Nanobody Design Against a Clostridiaceae Transporter

Target, a transporter from Clostridiaceae (possibly a single domain): MKKRFMIEQCRRLGIIHQEESEELKQEDELNSKWLIIHNDGHKELMNDFVKFLKSTDNEEKRVAKKWLKKSIKKSNDIIKKLDAKYNDFVNDEVMNQEDERIYHMNDGAICIAYTLINIIDKSKYISKLK

Starting nanobody, numbered sequentially along the chain: QVQLVESGGGLVQPGGSLRLSCAASGFIFENQHTYWVRQAPGKGPEWLSHMFQYSKFKKYTDSVKGRFTISRDNAKNTLYLQMNSLKPDDTAVYYCVASPAFFLSKRYWGQGTQVTVSS

Folding the sequences together gives this model.
């Protein structure tokens, strides 16, 4: 795996997500503000991933994927605790504002971590938006 | 190619129930945001509910909260909308919408299914 390629993919995704967040601020949709927080979750994970890539000389795909999978587990454990706190939303329970922020941040982190794993495995993407 | 196909619409009396299905096919990443949107004649689109594929969290607009339930069967790549206590005001074309995780502003729309609530 080329670290420079992955760092560039994170940079390009960051530009896309910033543009999305600006557009979302101008829309009156059901989840616009939560999707902005979701994109903040993307940014936070990608920043940590870039730091990790720069901190190691090991360019094996399995090393980068292991880091991403560990991050997915961490975020999923946080979401599972919130799911339990709110009774799996079986009665459409309403989260408090801070818990909702944490939920969407970690949801975003999981989302982008899977995307990055797919990019690592296939060595392409972003330009293939369909 | 992403394709979304809605089914389950029809004519129902006030107070009745319907279950809409949305079968997704083509090249969709597993971690997608999914929505139900409806459009009544002469009105703009109303975004009813939202679900992320891996989350139990669901969001509903106030007009349907408590009456409609969004759900997903990941093995079948199918989204559902259970609609209970239907009212004439629920008459609309109902669309499912999917949004890829890494490009949230990109939205794929189904062709829609008509729901008519009338005596």
């Amino acid at each position: 795996m080329k670290k420079r390629f992955m760092i560039e993919q994170c940079r390009r995704l960051g530009i896309i997500h910033q543009e999305e967040s600006e557009e979302l601020k101008q829309e009156d949709e059901l989840n616009s503000k939560w999707l902005i927080i979701h994109n903040d979750g993307h940014k936070e994970l990608m920043n940590d991933f870039v730091k990790f890539l720069k901190s190691t000389d090991n360019e094996e795909k399995r090393v980068a994927k292991k880091w991403l999978k560990k991050s997915i587990k961490k975020s999923n454990d946080i979401i599972k605790k919130l799911d339990a706190k709110y009774n799996d939303f079986v009665n459409d329970e309403v989260m408090n504002q801070e818990d909702e922020r944490i939920y969407h941040m970690n949801d975003g982190a999981i989302c982008i971590a899977y995307t990055l794993i797919n990019i690592i495995d296939k060595s392409k993407y972003i330009s293939k938006l369909k | 190619q992403v394709q979304l196909v809605e089914s389950g619409g029809g004519l129902v009396q006030p107070g009745g129930s319907l279950r809409l299905s949305c079968a997704a096919s083509g090249f969709i990443f597993e971690n997608q945001h999914t929505y139900w949107v409806r459009q009544a004649p002469g009105k703009g689109p109303e975004w009813l509910s939202h679900m992320f594929q891996y989350s139990k969290f669901k969001k509903y607009t106030d007009s349907v909260k408590g009456r409609f339930t969004i759900s997903r069967d990941n093995a079948k790549n199918t989204l559902y909308l259970q609609m209970n206590s239907l009212k004439p005001d629920d008459t609309a074309v109902y669309y499912c919408v999917a949004s890829p995780a890494f490009f949230l502003s990109k939205r794929y729309w189904g062709q829609g299914t008509q729901v008519t609530v009338s005596s």

All structures and changes in binding here come from computation, not from experiment.

Step 1. How does the nanobody fare with F52→I/K59→Y in CDR2 and F103→R in CDR3? Result: It ranks far worse, and the starting sequence remains the working design. F52 originally rests against target D107 and C111, K59 forms a salt bridge with target E100, and F103 lies against target I16 and L129. The variant cannot be placed reliably. Losing an ion pair and putting charge beside hydrophobic residues could both contribute.

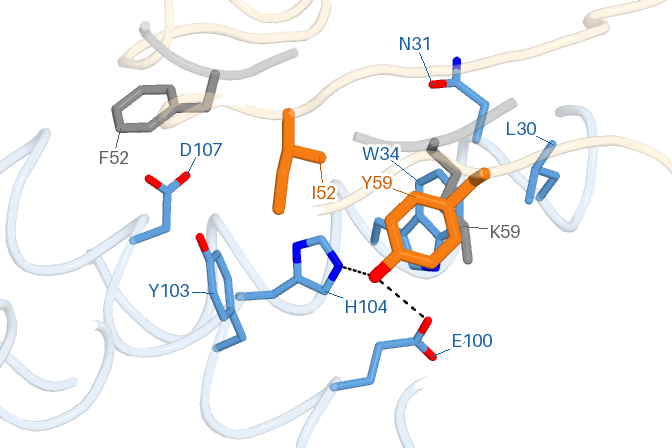
K59→Y and F52→I near target N31, E100 and D107, with old side chains gray, new ones orange and target residues blue. The close-ups each come from a single predicted structure, whose polar contacts are dashed; the text counts only contacts that most of the models share.

Step 2. What follows from F52→L in CDR2 with R107→E in CDR3? Result: The pair is predicted to impair binding severely and is dropped. No dependable pose emerges. Leucine removes the ring that meets target D107 and C111, while glutamate puts a negative charge where R107 pairs with target E29. Repulsion is plausible, but neither edit is isolated.

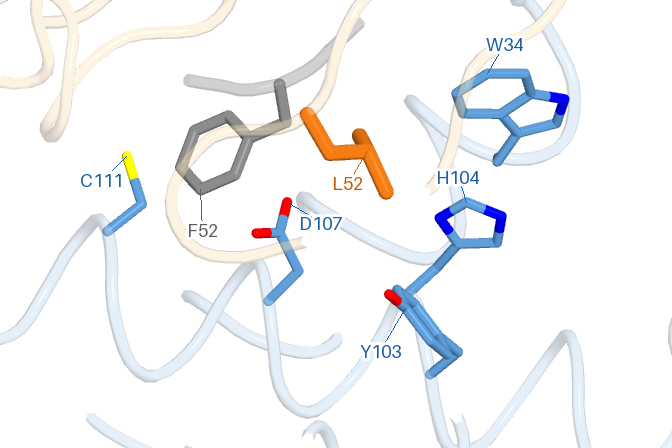
F52→L near target W34, D107 and C111.

Step 3. What happens with F52→N/F57→Q, both in CDR2? Result: This variant underperforms badly in silico and is set aside. In the working design, F57 nestles among target F89, M95, Y103 and H104, and F52 covers target C111. Small polar amides probably replace these broad nonpolar rings poorly, although the new pose is too uncertain to show it.

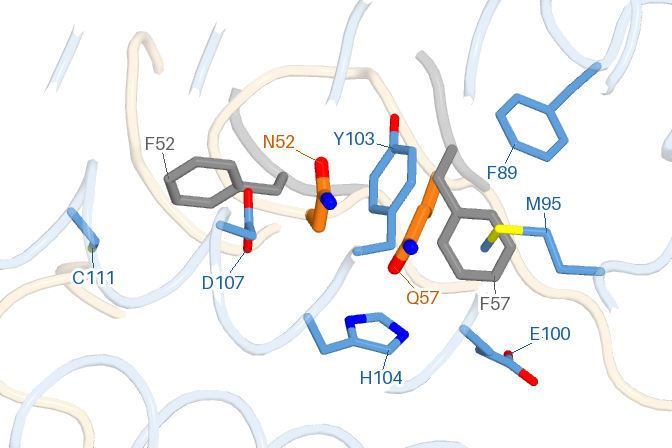
F57→Q and F52→N, overlaid on the working design's pose, near target F89, M95, Y103 and C111.

Step 4. How does N31→E in CDR1 do alongside K56→N/F57→R in CDR2? Result: The combination is expected to hurt and is not kept. Binder N31 normally hydrogen-bonds to the backbone of target C111, K56 pairs with target D88, and F57 fills the patch around target M95. All three positions change charge, and without a trustworthy pose the cause stays open.

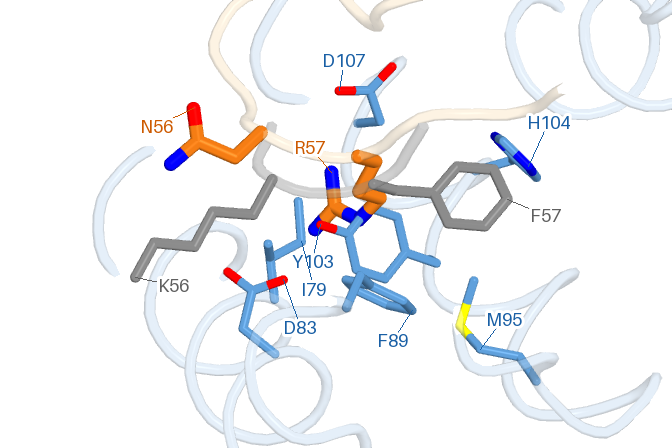
F57→R and K56→N, overlaid on the working design's pose, near target D83, F89, M95 and Y103.

Step 5. What is the effect of Y35→G in CDR1 with F52→Y/F57→N in CDR2? Result: It is predicted to be highly damaging, so the working design stands. Again the model finds no convincing placement. Y35 only grazes target L35, but glycine might loosen the nanobody's own structure. F57 also gives up its ring, and position 52 gains a hydroxyl that may be hard to accommodate near target D107.

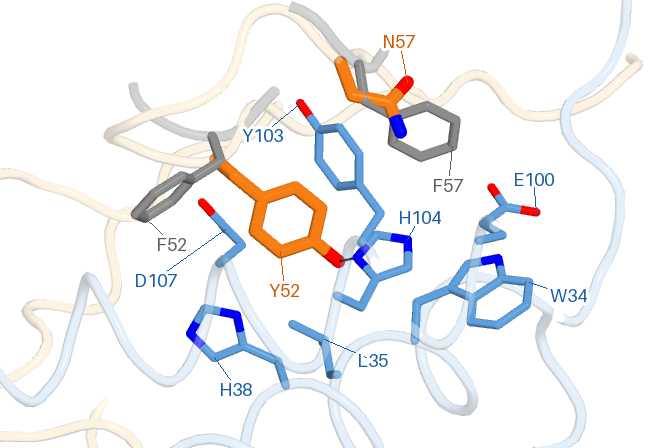
F57→N and F52→Y near target W34, H38, Y103 and D107.

Step 6. Where does F102→V/S105→R, both in CDR3, leave the design? Result: It ranks better and becomes the working design. V102 keeps the backbone hydrogen bond to target H17 and the contact with target T115, while losing target L13 and L129. R105 trades serine's backbone hydrogen bond to target E20 for salt bridges with target E23 and E27, still lying against E20. A long, positive side chain plausibly suits this acidic helix, though the credit belongs to the pair.

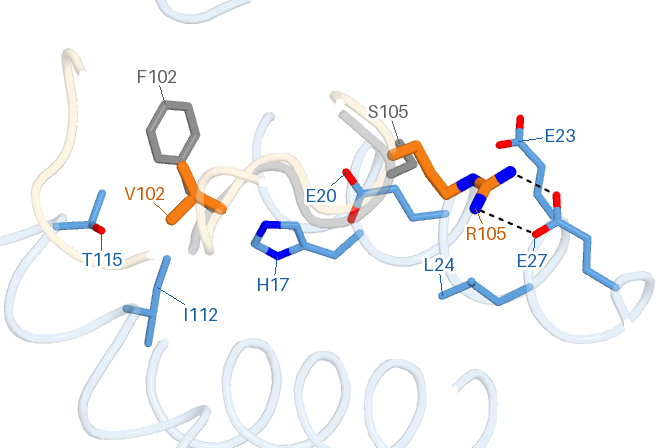
F102→V and S105→R near target H17, E20, E23, E27 and T115.

Step 7. What does F57→R in CDR2 do alone? Result: The edit is predicted to impair binding and is discarded. F57 now touches a broad area that includes target W34, M95, Y103 and H104. Arginine retains M95 and Y103, reaches target F89 and forms a salt bridge with target E100, but loses W34, H104 and the target's V90–D92 stretch. The ion pair apparently cannot repay the loss of aromatic packing.

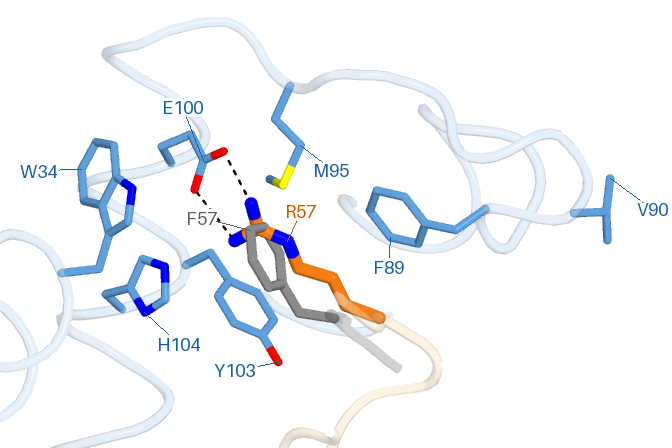
F57→R near target W34, M95, E100, Y103 and H104.

Step 8. How does H50→F in CDR2 perform with F103→E/R105→S in CDR3? Result: The variant underperforms in silico and goes no further. F50 still touches target N31 but cannot make histidine's hydrogen bond to it. E103 keeps only target L129 from a hydrophobic patch that also includes L13 and I16, and S105 surrenders the salt bridges to target E23 and E27. Any of these losses could matter.

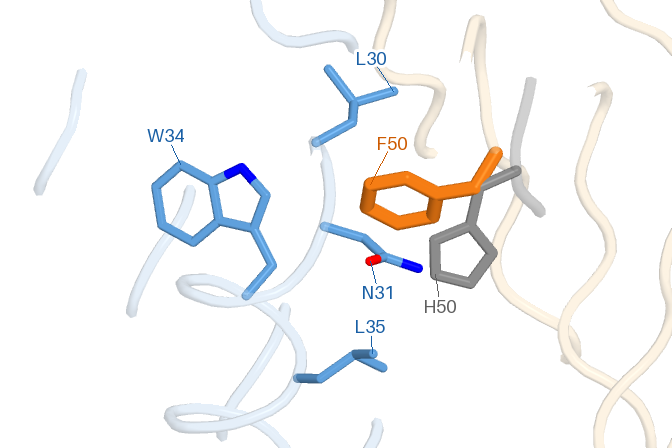
H50→F near target L30, N31, W34 and L35.

Step 9. What comes of F52→H in CDR2 with F103→W in CDR3? Result: The pair is expected to hurt, leaving the working design unchanged. H52 gains a hydrogen bond to target D107 and contact with C111 but loses target W34. W103 keeps target I16 and reaches K128, at the expense of L13 and L129. Both side chains remain aromatic, which suggests that size or polarity also matters at one or both sites.

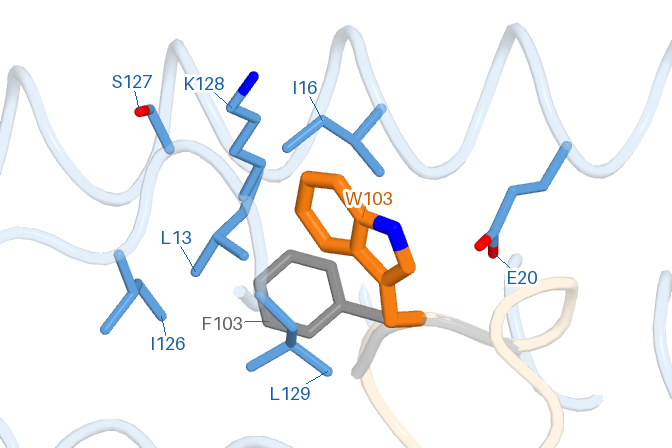
F103→W near target L13, I16, K128 and L129.

Step 10. How does F57→Y in CDR2 compare with the working design? Result: It is predicted to be tolerated, ranking about level, and is not adopted here. Tyrosine keeps a ring against target M95, Y103 and H104, adds F89 and hydrogen-bonds to target E100. It loses target W34 and V90–D92, so gains and losses may roughly cancel.

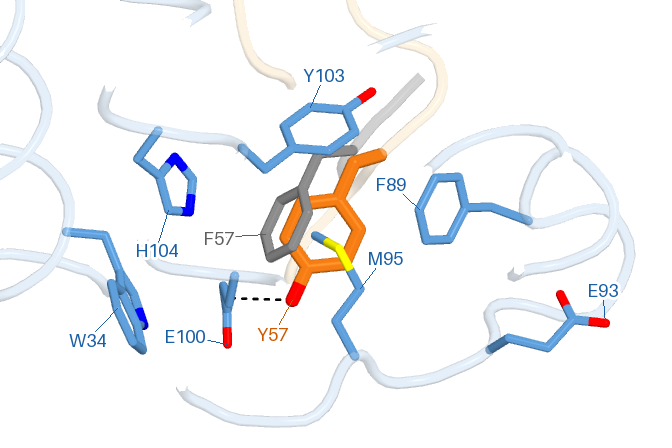
F57→Y near target F89, M95, E100, Y103 and H104.

Step 11. What does S99→R in CDR3 change? Result: This edit is predicted to improve binding and joins the working design. Serine makes no lasting contact with the target, whereas arginine forms salt bridges with target E27 and E29. Its length and positive charge likely let a previously idle position engage this acidic loop.

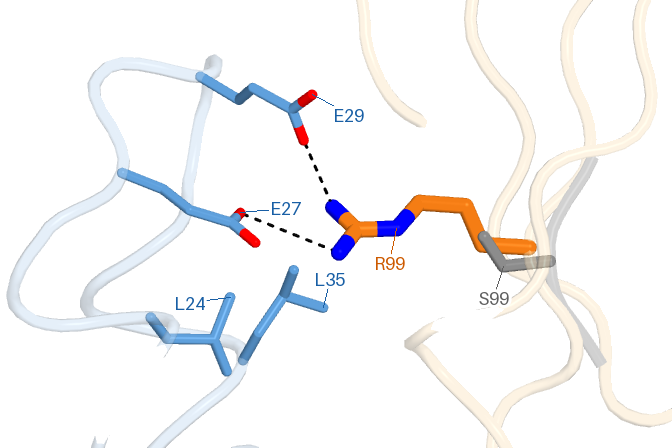
S99→R near target L24, E27, E29 and L35.

Step 12. How does F103→V/R107→T, both in CDR3, turn out? Result: The variant ranks worse and is left behind. V103 no longer meets target L13 and I16 and merely brushes target E20. T107 loses arginine's salt bridges to target E27 and E29 and makes no stable replacement. Both side chains appear too short for their former partners, and threonine also lacks the charge.

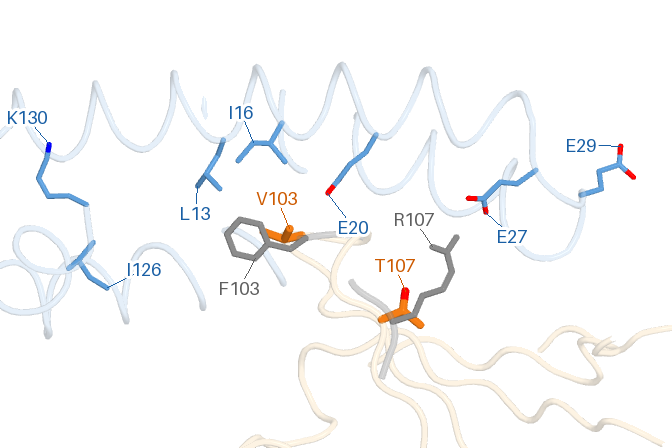
F103→V and R107→T near target L13, I16, E27 and E29.

Step 13. What happens when Q53→V/F57→Y in CDR2 accompany R107→K in CDR3? Result: The variant outperforms the working design in silico and replaces it. V53 rests against target C111, where glutamine had no consistent contact. Y57 adds target F89 and a hydrogen bond to target E100, while K107 keeps the salt bridge to target E29 but not E27. F57→Y alone was neutral earlier, so the new nonpolar contact at 53 is a plausible contributor, though it is never tested separately.

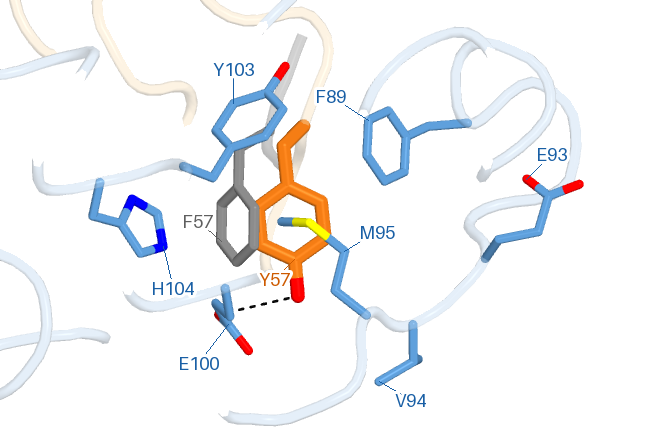
F57→Y near target F89, M95, E100 and Y103.

Step 14. What is the outcome of R99→N in CDR3? Result: The edit is predicted to be damaging, and R99 stays. Asparagine loses the salt bridges to target E27 and E29 and finds no regular partner. Like the original serine, it is short and neutral, which supports the inference that this position benefits from reach and positive charge.

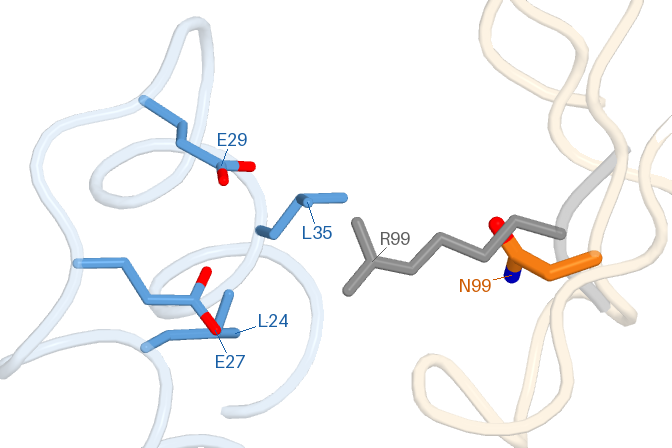
R99→N near target L24, E27, E29 and L35.

Step 15. How does the design respond to K56→P in CDR2? Result: Proline is expected to hurt and is not retained. K56 lies along target D83 and D88, forms a salt bridge with D88, and makes a backbone hydrogen bond to target Y103. P56 only skims these residues. It has neither a charge nor a backbone NH, and its rigidity may also reshape the loop.

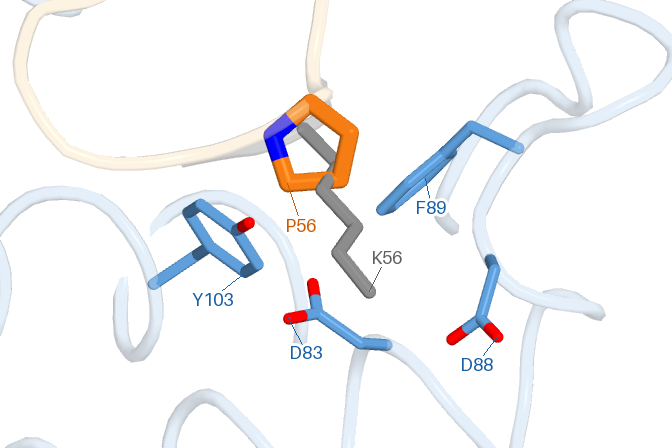
K56→P near target D83, D88, F89 and Y103.

Step 16. What does Y35→R in CDR1 do together with V102→I/K107→V in CDR3? Result: The combination ranks worse and is not carried forward. R35 gains a salt bridge to target E29, while V107 loses lysine's bridge to the same residue. I102 reproduces valine's contacts with target H17, H42, C111, I112 and T115. Binder F52 also loses touch with target N31 and L35, but these shifts do not clearly explain the decline.

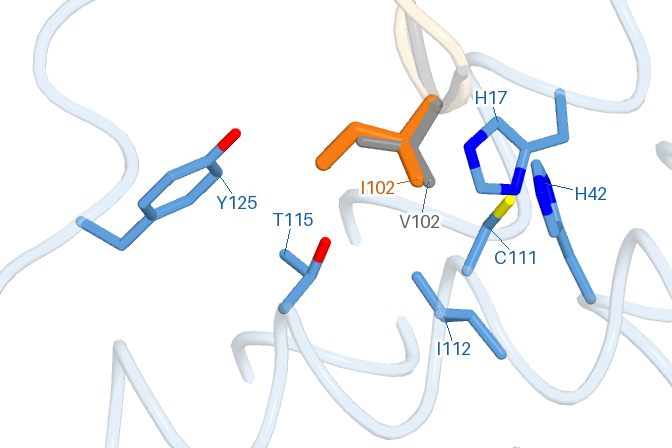
V102→I near target H17, H42, C111, I112 and T115.

The best design overall comes from step 13 and carries Q53→V/F57→Y/S99→R/F102→V/S105→R/R107→K. It ranks far better than the start, with a moderately confident predicted interface.

Final sequence: QVQLVESGGGLVQPGGSLRLSCAASGFIFENQHTYWVRQAPGKGPEWLSHMFVYSKYKKYTDSVKGRFTISRDNAKNTLYLQMNSLKPDDTAVYYCVARPAVFLRKKYWGQGTQVTVSS

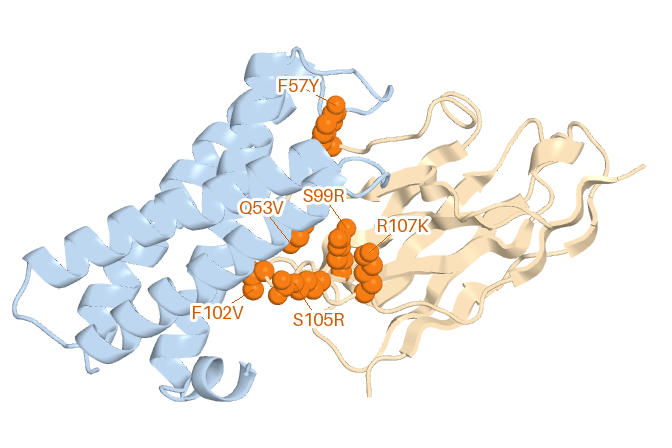
The final complex, with the target pale blue, the nanobody pale orange and the side chains that differ from the start as orange spheres.

What does this target want from a binder? The predictions favor long, positive side chains facing its acidic surfaces. The clearest case is binder R99 against target E27 and E29. R105 meets target E19 and E23, K107 meets E29, and K56 and K59 meet D88 and E100.

They also favor well-fitted rings: phenylalanine or tyrosine at binder position 57 against target M95, Y103 and H104, F52 beside target W34 and D107, and F103 on target L13, I16 and L129. Every variant altering 52 or 103 ranks worse, though each carries other edits too. Compact valines at 53 and 102 sit comfortably by target C111 in the model, while binder H33 and H50 hydrogen-bond to target H38 and N31.

The predictions argue most directly against arginine at 57, proline at 56 and a short, neutral residue at 99. Combined edits also caution against removing the positive charge at 105 or 107, or placing charged or small polar residues where the rings sit.